# Fitting a nanobody to a Bacteroidota response regulator

The surface this nanobody covers belongs to a response regulator from Bacteroidota. It includes a helix that mixes hydrophobic and charged side chains, and a neighboring loop that runs into the start of another helix.

Target sequence: MKNSKKTILVIEDEDFISGLIAKSLREEGYNVIVTSDYKSSIKVIDTAIIDLIVSDVMLPYTGGLDIAEYVKNDARNKDVPVILVTGMDKDVISTTAINVTAILSKPFDMLELVDLVNNSLSRKPAKNEGTGQ

Starting nanobody: EVQLVESGGGLVQPGGSLRLSCAASGRTDGVFAYGWFRQAPGQEREFVALIMAKSGSTDYSDSAKGRFTISRDNAKNTVYLQMNSLKPEDTGVYFCAAVDLYSVSEAYWGQGTQVTVSS

The two are predicted to dock like this:
């Protein structure tokens, strides 16, 4: 278990943003799966081992809040941390997103996202970050 | 505060090659990543390729993989897209984009350069 790469599911419909997030997290040593909608995300959650989810709130058709609710109600995945990335006011989203580990406001600092992921997976002492400490 | 100017577009036959250039100026020291996108008439912009400003790591869309290469000349603050084996479906306006390390939600965009692949 300690010798396995952690796998992060990134749910984002904007290819440039999802590509940047995925590349940044892969450079941190994570395995990353990228999906762009609710249906493909649920399929991955049901069929793969996922250690953390990063999801945009505003996805086509069904939002990241629905992903978080699905995970929380799934006995196998209820403890998987979920980080939401949103352009919504934090105060507004906090009152509706009680099922998530953290909320990151757009525009966000990529280093802030990496730190949230590392902390949610308890990776803090594994790497000396040269930034923002 | 980052300005991007594309060049190198034009008319090319199927199977041909083009090299697009994107000259970056302004506060480029804060740029986290550069990208190339394209847009056909009536369609949304489509990701083509990206390059991380610090590491130089690259990524490509499925349609670009194996045919296109993104690269960067740090001394000239210029990003390139080498496009080989061009097809009619590669026709569109090609945009350079840059993302700031501290504000990833929005990109800086160039004006675009037209690429037309036609016999």
């Amino acid at each position: 278990m300690k010798n396995s790469k952690k796998t992060i599911l990134v749910i984002e419909d904007e290819d440039f943003i999802s590509g940047l997030i995925a590349k940044s997290l892969r450079e941190e040593g994570y395995n990353v799966i990228v999906t762009s909608d609710y249906k493909s995300s649920i399929k991955v959650i049901d069929t793969a081992i996922i250690d953390l989810i990063v999801s945009d709130v505003m996805l086509p058709y069904t939002g990241g809040l629905d992903i978080a609710e699905y995970v929380k109600n799934d006995a196998r995945n209820k403890d998987v941390p979920v980080i939401l990335v949103t352009g919504m006011d934090k105060d507004v989203i906090s009152t509706t997103a009680i099922n998530v580990t953290a909320i990151l406001s757009k525009p966000f600092d990529m280093l802030e996202l990496v730190d949230l992921v590392n902390n949610s997976l308890s990776r803090k002492p594994a790497k000396n970050e040269g930034t923002g400490q | 505060e980052v300005q991007l100017v594309e060049s190198g577009g034009g008319l090319v036959q199927p199977g041909g090659s083009l090299r697009l250039s994107c000259a970056a100026s302004g506060r480029t020291d804060g740029v986290f990543a550069y990208g190339w996108f394209r847009q056909a008439p009536g369609q949304e912009r489509e990701f083509v390729a990206l390059i991380m400003a610090k590491s130089g790591s690259t990524d490509y869309s499925d349609s670009a993989k194996g045919r296109f290469t993104i690269s960067r000349d740090n001394a000239k603050n210029t990003v390139y897209l080498q496009m080989n084996s061009l097809k009619p479906e590669d026709t569109g306006v090609y945009f350079c984009a840059a993302v700031d390390l501290y504000s990833v939600s929005e990109a800086y965009w160039g004006q675009g350069t037209q690429v037309t692949v036609s016999s």

Residues are numbered sequentially along each chain, not by an antibody scheme. Each variant is built on and compared with the working design, meaning the best one so far. All structures and binding effects here are computed predictions, and none has been measured in an experiment.

## Ala33→Gly

As a result of Ala33→Gly in CDR1, predicted affinity rises sharply. The starting nanobody has no reliable modelled placement on the target, whereas this variant settles with Gly33 just grazing target Phe16 and Leu20.

Glycine has no side chain to pack, so the benefit probably comes from making room for the target helix or from freeing the nanobody's backbone. This variant becomes the working design.

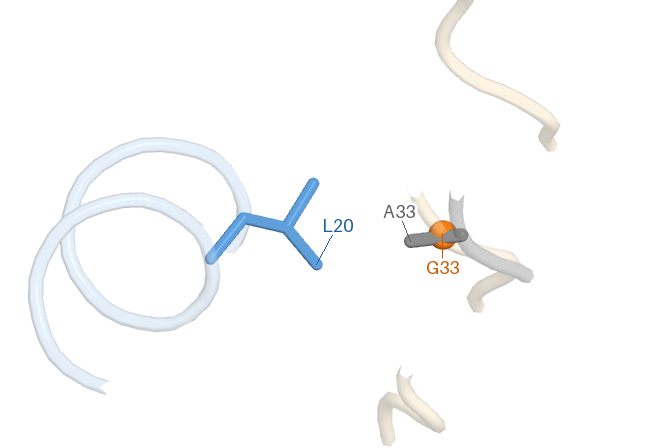
Ala33→Gly beside target Leu20, with the old side chain in gray, the new residue in orange and the target in blue. Each close-up shows one of several predicted models, with close polar atoms joined by dashes; the text counts only contacts that most of the models share.

## Tyr34→Val

Owing to Tyr34→Val in CDR1, the modelled complex weakens. Both side chains only brush target Phe16, but over in CDR3, nanobody Tyr102 loses its packing against target Leu111. The ring of Tyr34 may support the binding loops from within the nanobody, and it stays.

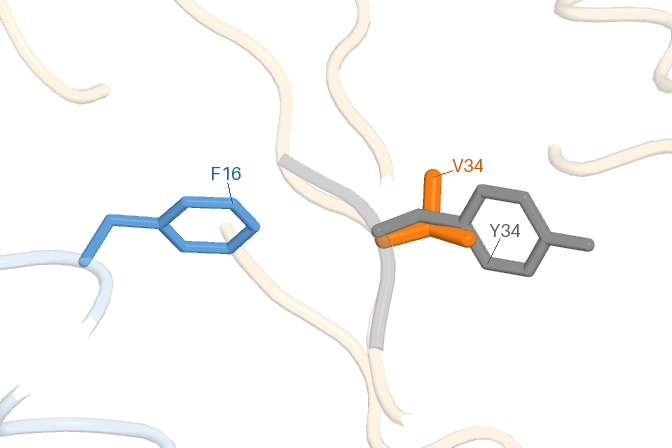
Tyr34→Val near target Phe16.

## Phe32→Trp

The Phe32→Trp variant is expected to bind more weakly than the working design. In CDR1, Phe32 rests against target Leu20, Ser24 and Met110. Tryptophan keeps Leu20 and Met110, reaches Ile21 and forms a hydrogen bond to Ser24.

Elsewhere, however, nanobody Leu50 and Met52 come away from target Lys23 and Ser24, respectively, and nanobody Ser103 loses its backbone hydrogen bond with target Phe108. The larger ring seems to gain its contacts at its neighbors' expense, so Phe32 is kept.

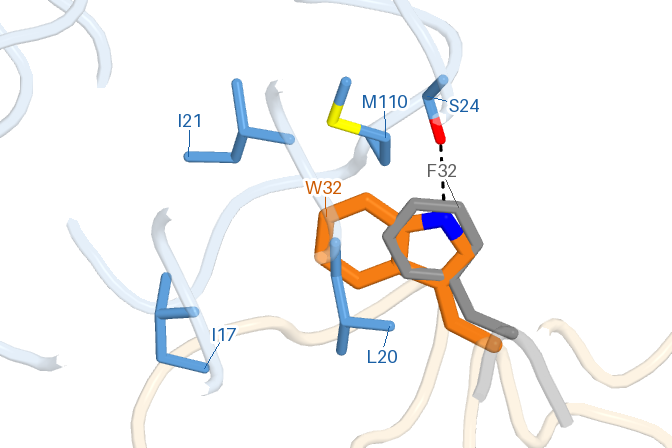
Phe32→Trp among target Ile17, Leu20, Ile21, Ser24 and Met110.

## Ser55→Gly

As a result of Ser55→Gly in CDR2, much of the predicted affinity is lost. Ser55 forms a hydrogen bond to target Glu27, and with glycine there the nanobody can no longer be placed with confidence. Removing the hydroxyl and loosening the loop could both contribute. Serine remains.

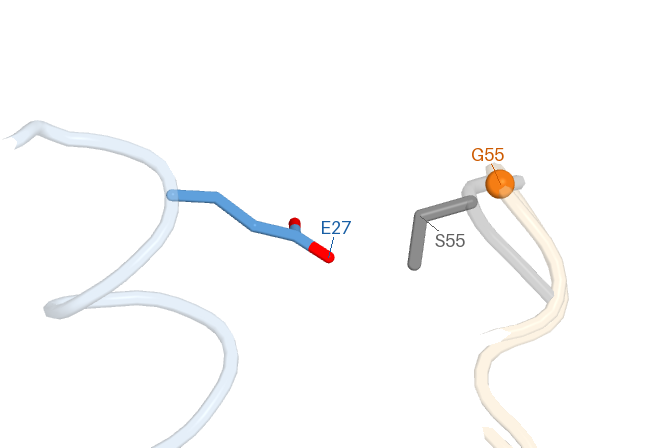
Ser55→Gly near target Glu27, with the variant overlaid on the earlier design's pose.

## Ser105→Phe

Owing to Ser105→Phe in CDR3, the complex is predicted to weaken greatly. Serine lies against target Lys106, while phenylalanine also reaches target Glu12, Ile17, Ile21, Asp56, Val85 and Phe108. Nanobody Ser57 gains a hydrogen bond to target Glu27 as well.

Meanwhile, nanobody Phe47 loses target Asp15 and Phe16, and nanobody Leu50 also loses Phe16. The new ring may lever the binder off that patch, and covering acidic groups with a nonpolar side chain is probably costly too. The mutation is dropped.

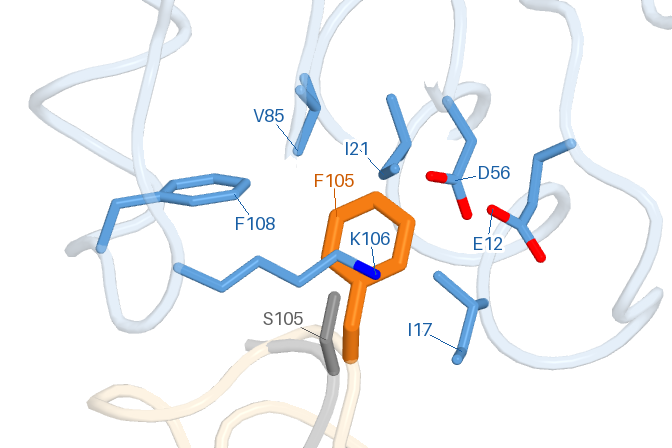
Ser105→Phe among target Glu12, Ile17, Ile21, Asp56, Val85, Lys106 and Phe108.

## Leu101→Val

The Leu101→Val variant is predicted to show weaker binding than the working design. Either residue at this CDR3 position pairs its backbone with that of target Met110. Leucine also packs against target Met110 and Leu111, which the shorter valine fails to do here. That lost hydrophobic contact is the likely cost, and leucine stays.

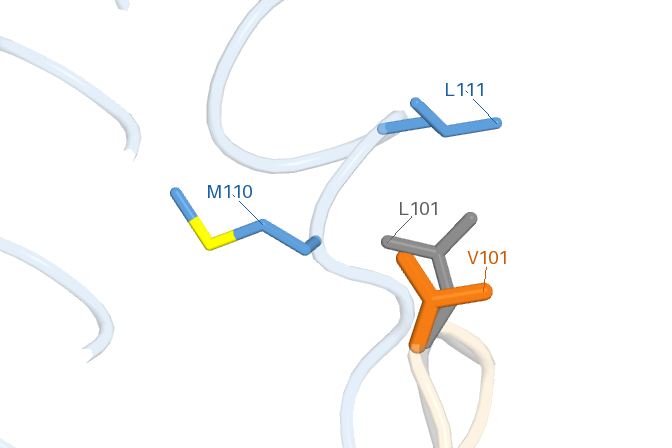
Leu101→Val beside target Met110 and Leu111.

## Ser55→Ala, Ser57→Tyr and Ser105→Tyr

As a result of Ser55→Ala, Ser57→Tyr and Ser105→Tyr together, computed affinity falls steeply. In the working design, Ser55 hydrogen-bonds to target Glu27, Ser57 hydrogen-bonds to and rests on target Lys23, and Ser105 touches target Lys106.

The variant has no dependable bound structure, so its new contacts cannot be read. Losing the hydroxyl at 55 and adding a ring at 105 both echo earlier setbacks, but no single mutation can be blamed. None is carried forward.

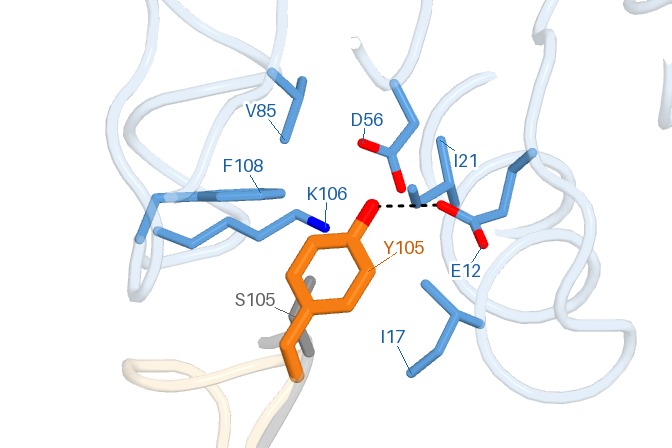
Ser105→Tyr with target Glu12, Ile17, Ile21, Asp56, Val85, Lys106 and Phe108.

## Ser57→Asp, Tyr102→His and Ser103→Ala

Owing to the combination of Ser57→Asp, Tyr102→His and Ser103→Ala, the modelled complex strengthens. Where Tyr102 leans on target Asp109 and Leu111, His102 packs against Asp109 and hydrogen-bonds to it, a natural pairing of donor and carboxylate. Ala103 preserves the backbone hydrogen bond with target Phe108 and adds contact with the nonpolar ring of target Pro107.

Asp57 looks like a compromise. It stays against the positively charged target Lys23, but gives up serine's hydrogen bond and brings a negative charge close to target Glu27. The credit cannot be divided, and all three mutations enter the working design.

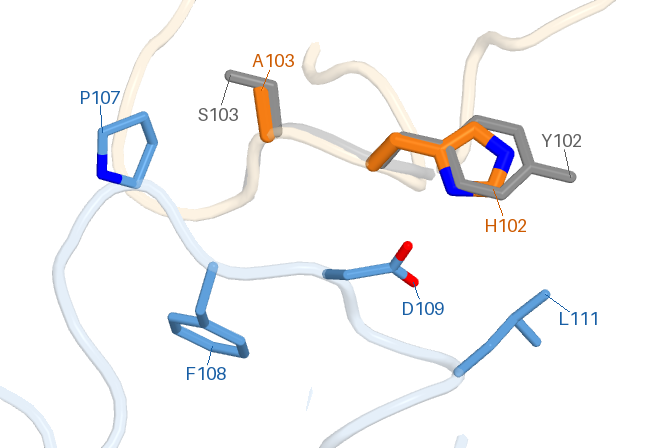
Tyr102→His and Ser103→Ala along target Pro107, Phe108, Asp109 and Leu111.

## Leu101→Val alongside His102 and Ala103

In this background, the Leu101→Val variant is expected to bind about on par with the working design. Valine keeps the backbone bond to target Met110 and this time reaches target Leu111, though packing on Met110 is still lost.

Nanobody Phe32 and Met52 also part from target Ser24, and Ala103 loses its backbone bond to target Phe108. The contacts do not fully explain the even result, but a mutation's cost evidently can depend on the surrounding sequence. Leu101 is retained.

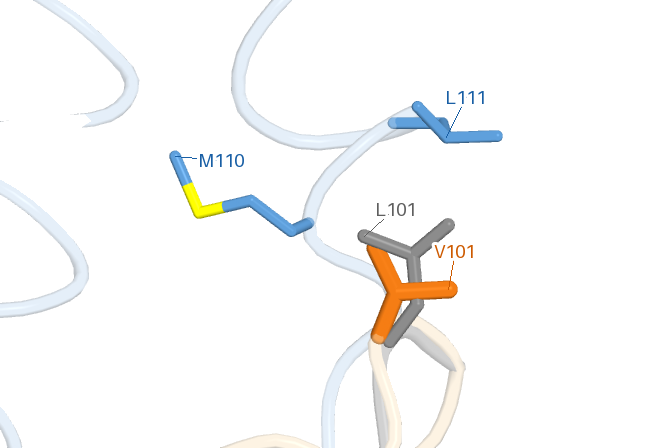
Leu101→Val next to target Met110 and Leu111.

## Gly33→Phe

As a result of Gly33→Phe, predicted affinity drops heavily. Glycine skims target Phe16 and Leu20, while phenylalanine leaves the nanobody without a convincing placement, as alanine does in the starting design. Together, these results suggest that position 33 has no room for a side chain, or needs a backbone shape that glycine allows. Gly33 stays.

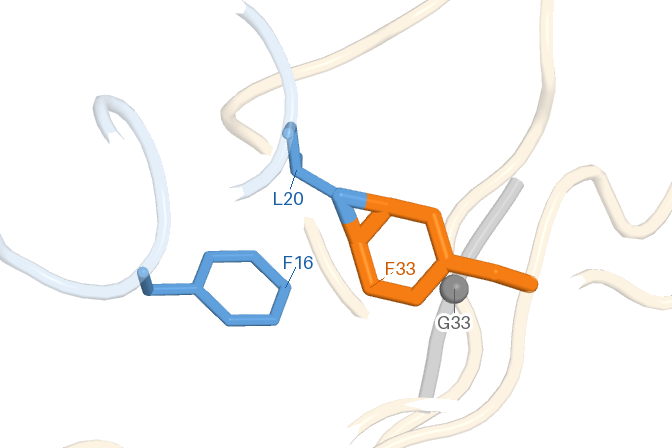
Gly33→Phe with target Phe16 and Leu20.

## Asp57→Trp

Owing to Asp57→Trp, the complex is computed to be much weaker. Tryptophan still touches target Lys23 and removes the like-charge pairing with target Glu27. However, nanobody Thr58 loses its backbone hydrogen bond to Lys23, and Met52 slips off target Ser24.

A bulky, neutral ring probably disturbs the way CDR2 gathers around the lysine, and it offers no countercharge. Aspartate is kept.

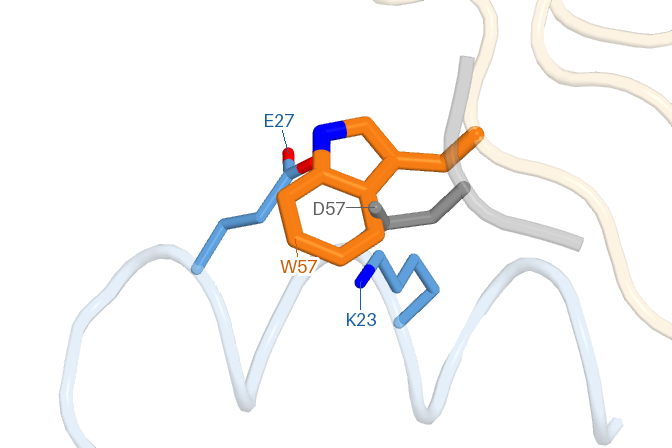
Asp57→Trp near target Lys23 and Glu27.

## Phe32→Ile, Ala97→Leu and Ala103→Ile

The variant carrying Phe32→Ile, Ala97→Leu and Ala103→Ile is predicted to bind less well than the working design. Ile32 holds on to target Leu20 but misses Ser24 and Met110, and nanobody Met52 also loses Ser24. Leu97 contacts target Phe16, as alanine does. Ile103 remains on target Pro107 but lacks the backbone bond to Phe108.

The losses at 32 and 103 are plausible causes, although this variant cannot separate them from the change at 97. All three are discarded.

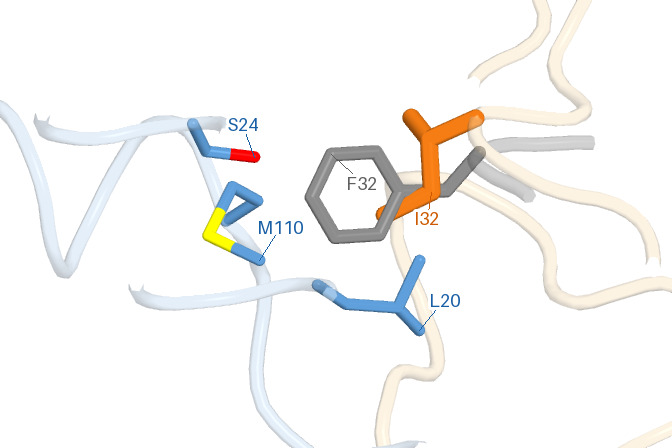
Phe32→Ile with target Leu20, Ser24 and Met110.

## Gly35→Leu, Asp57→Glu and Ala103→Val

As a result of Gly35→Leu, Asp57→Glu and Ala103→Val, a great deal of modelled affinity is lost. Leu35 presses on target Phe16, which glycine hardly reaches, while nanobody Phe47 and Leu50 lose that same ring, perhaps crowded out.

Glu57 leaves target Lys23 yet stays near the like-charged Glu27. Val103 keeps target Pro107 but not the backbone bond to Phe108, and nanobody Phe32 loses target Ser24. Any of these could matter, and the working design is unchanged.

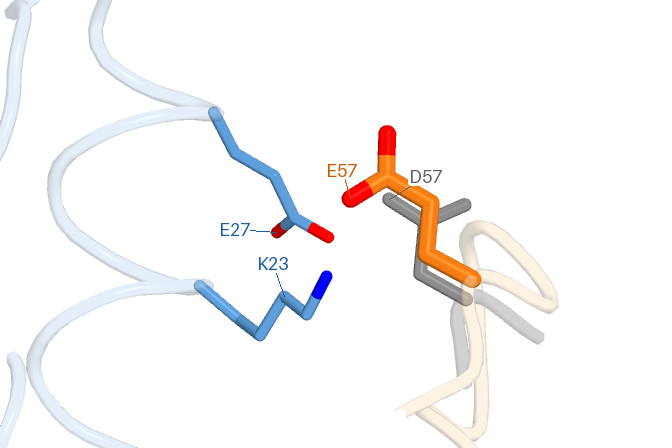
Asp57→Glu near target Lys23 and Glu27.

## Asp59→Tyr

Owing to Asp59→Tyr in CDR2, the predicted complex weakens severely. Aspartate sits against target Lys23, whereas tyrosine makes only glancing contact. Nanobody Leu50 also loses Lys23, and Met52 loses target Ser24. As at position 57, a small acid seems to suit this lysine better than a large ring, so Asp59 stays.

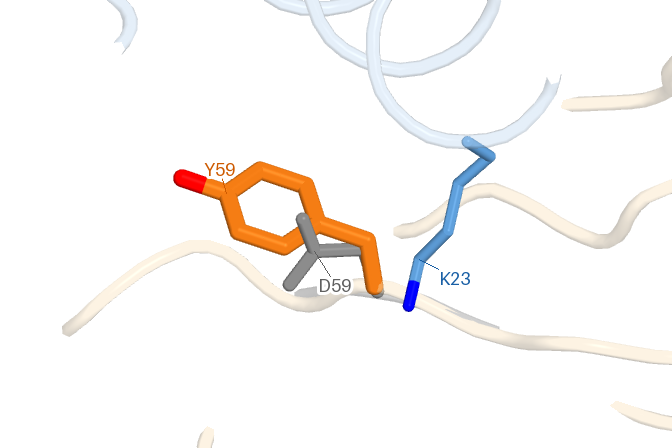
Asp59→Tyr beside target Lys23.

## Ala107→Tyr

The Ala107→Tyr variant is expected to bind more strongly than the working design. Alanine at this CDR3 position has no lasting contact with the target. Tyrosine packs against target Glu14, Phe16 and Ile17 and hydrogen-bonds to Glu14. A ring tipped with a hydroxyl suits this border between hydrophobic and acidic surface.

Nanobody Ala97 loses target Phe16 and Val99 loses target Leu20, but the new contacts apparently outweigh that. The mutation is kept.

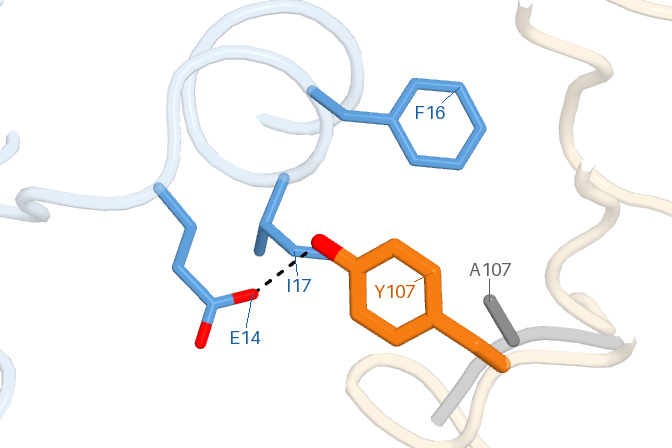
Ala107→Tyr with target Glu14, Phe16 and Ile17.

## The resulting design

The best design overall carries Ala33→Gly, Ser57→Asp, Tyr102→His, Ser103→Ala and Ala107→Tyr. It is predicted to bind far better than the starting nanobody, with a confidently modelled interface.

Final sequence: EVQLVESGGGLVQPGGSLRLSCAASGRTDGVFGYGWFRQAPGQEREFVALIMAKSGDTDYSDSAKGRFTISRDNAKNTVYLQMNSLKPEDTGVYFCAAVDLHAVSEYYWGQGTQVTVSS

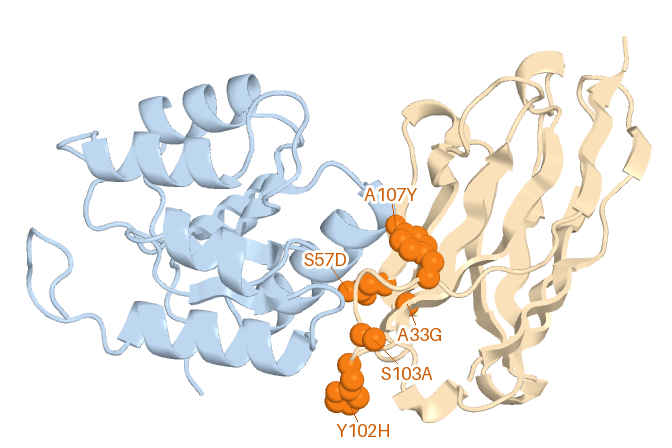
The whole final complex, with the target in pale blue, the nanobody in pale orange and the side chains that differ from the start as orange spheres.

## What this target wants from a binder

The predictions favor a close hydrophobic fit along the target helix. Nanobody framework residues Phe37 and Phe47 join Leu50, Val99 and Tyr107 around target Phe16, with Tyr107 also bonding to target Glu14. Nanobody Phe32 and Met52 cover target Leu20 and Ser24, and glycine is preferred at position 33.

Farther along the helix, they favor small polar side chains in CDR2: Ser55 for target Glu27, and Asp57, Asp59 and the Thr58 backbone around target Lys23.

Along the target's loop and the start of the next helix, they favor backbone pairing with CDR3. Nanobody Leu101 bonds to target Met110, and Ala103 and Val104 bond to target Phe108, while His102 supplies a hydrogen bond to target Asp109.

The models disfavor large rings at nanobody positions 33, 57, 59 and 105, tryptophan at 32, and trimming Tyr34 or Ser55. Branched side chains at 35 and 103 are also suspect, though tried only in combinations. Added bulk is favored at 107, where it reaches new surface, but is best avoided where it dislodges the framework and CDR2 from target Phe16, Lys23 and Ser24.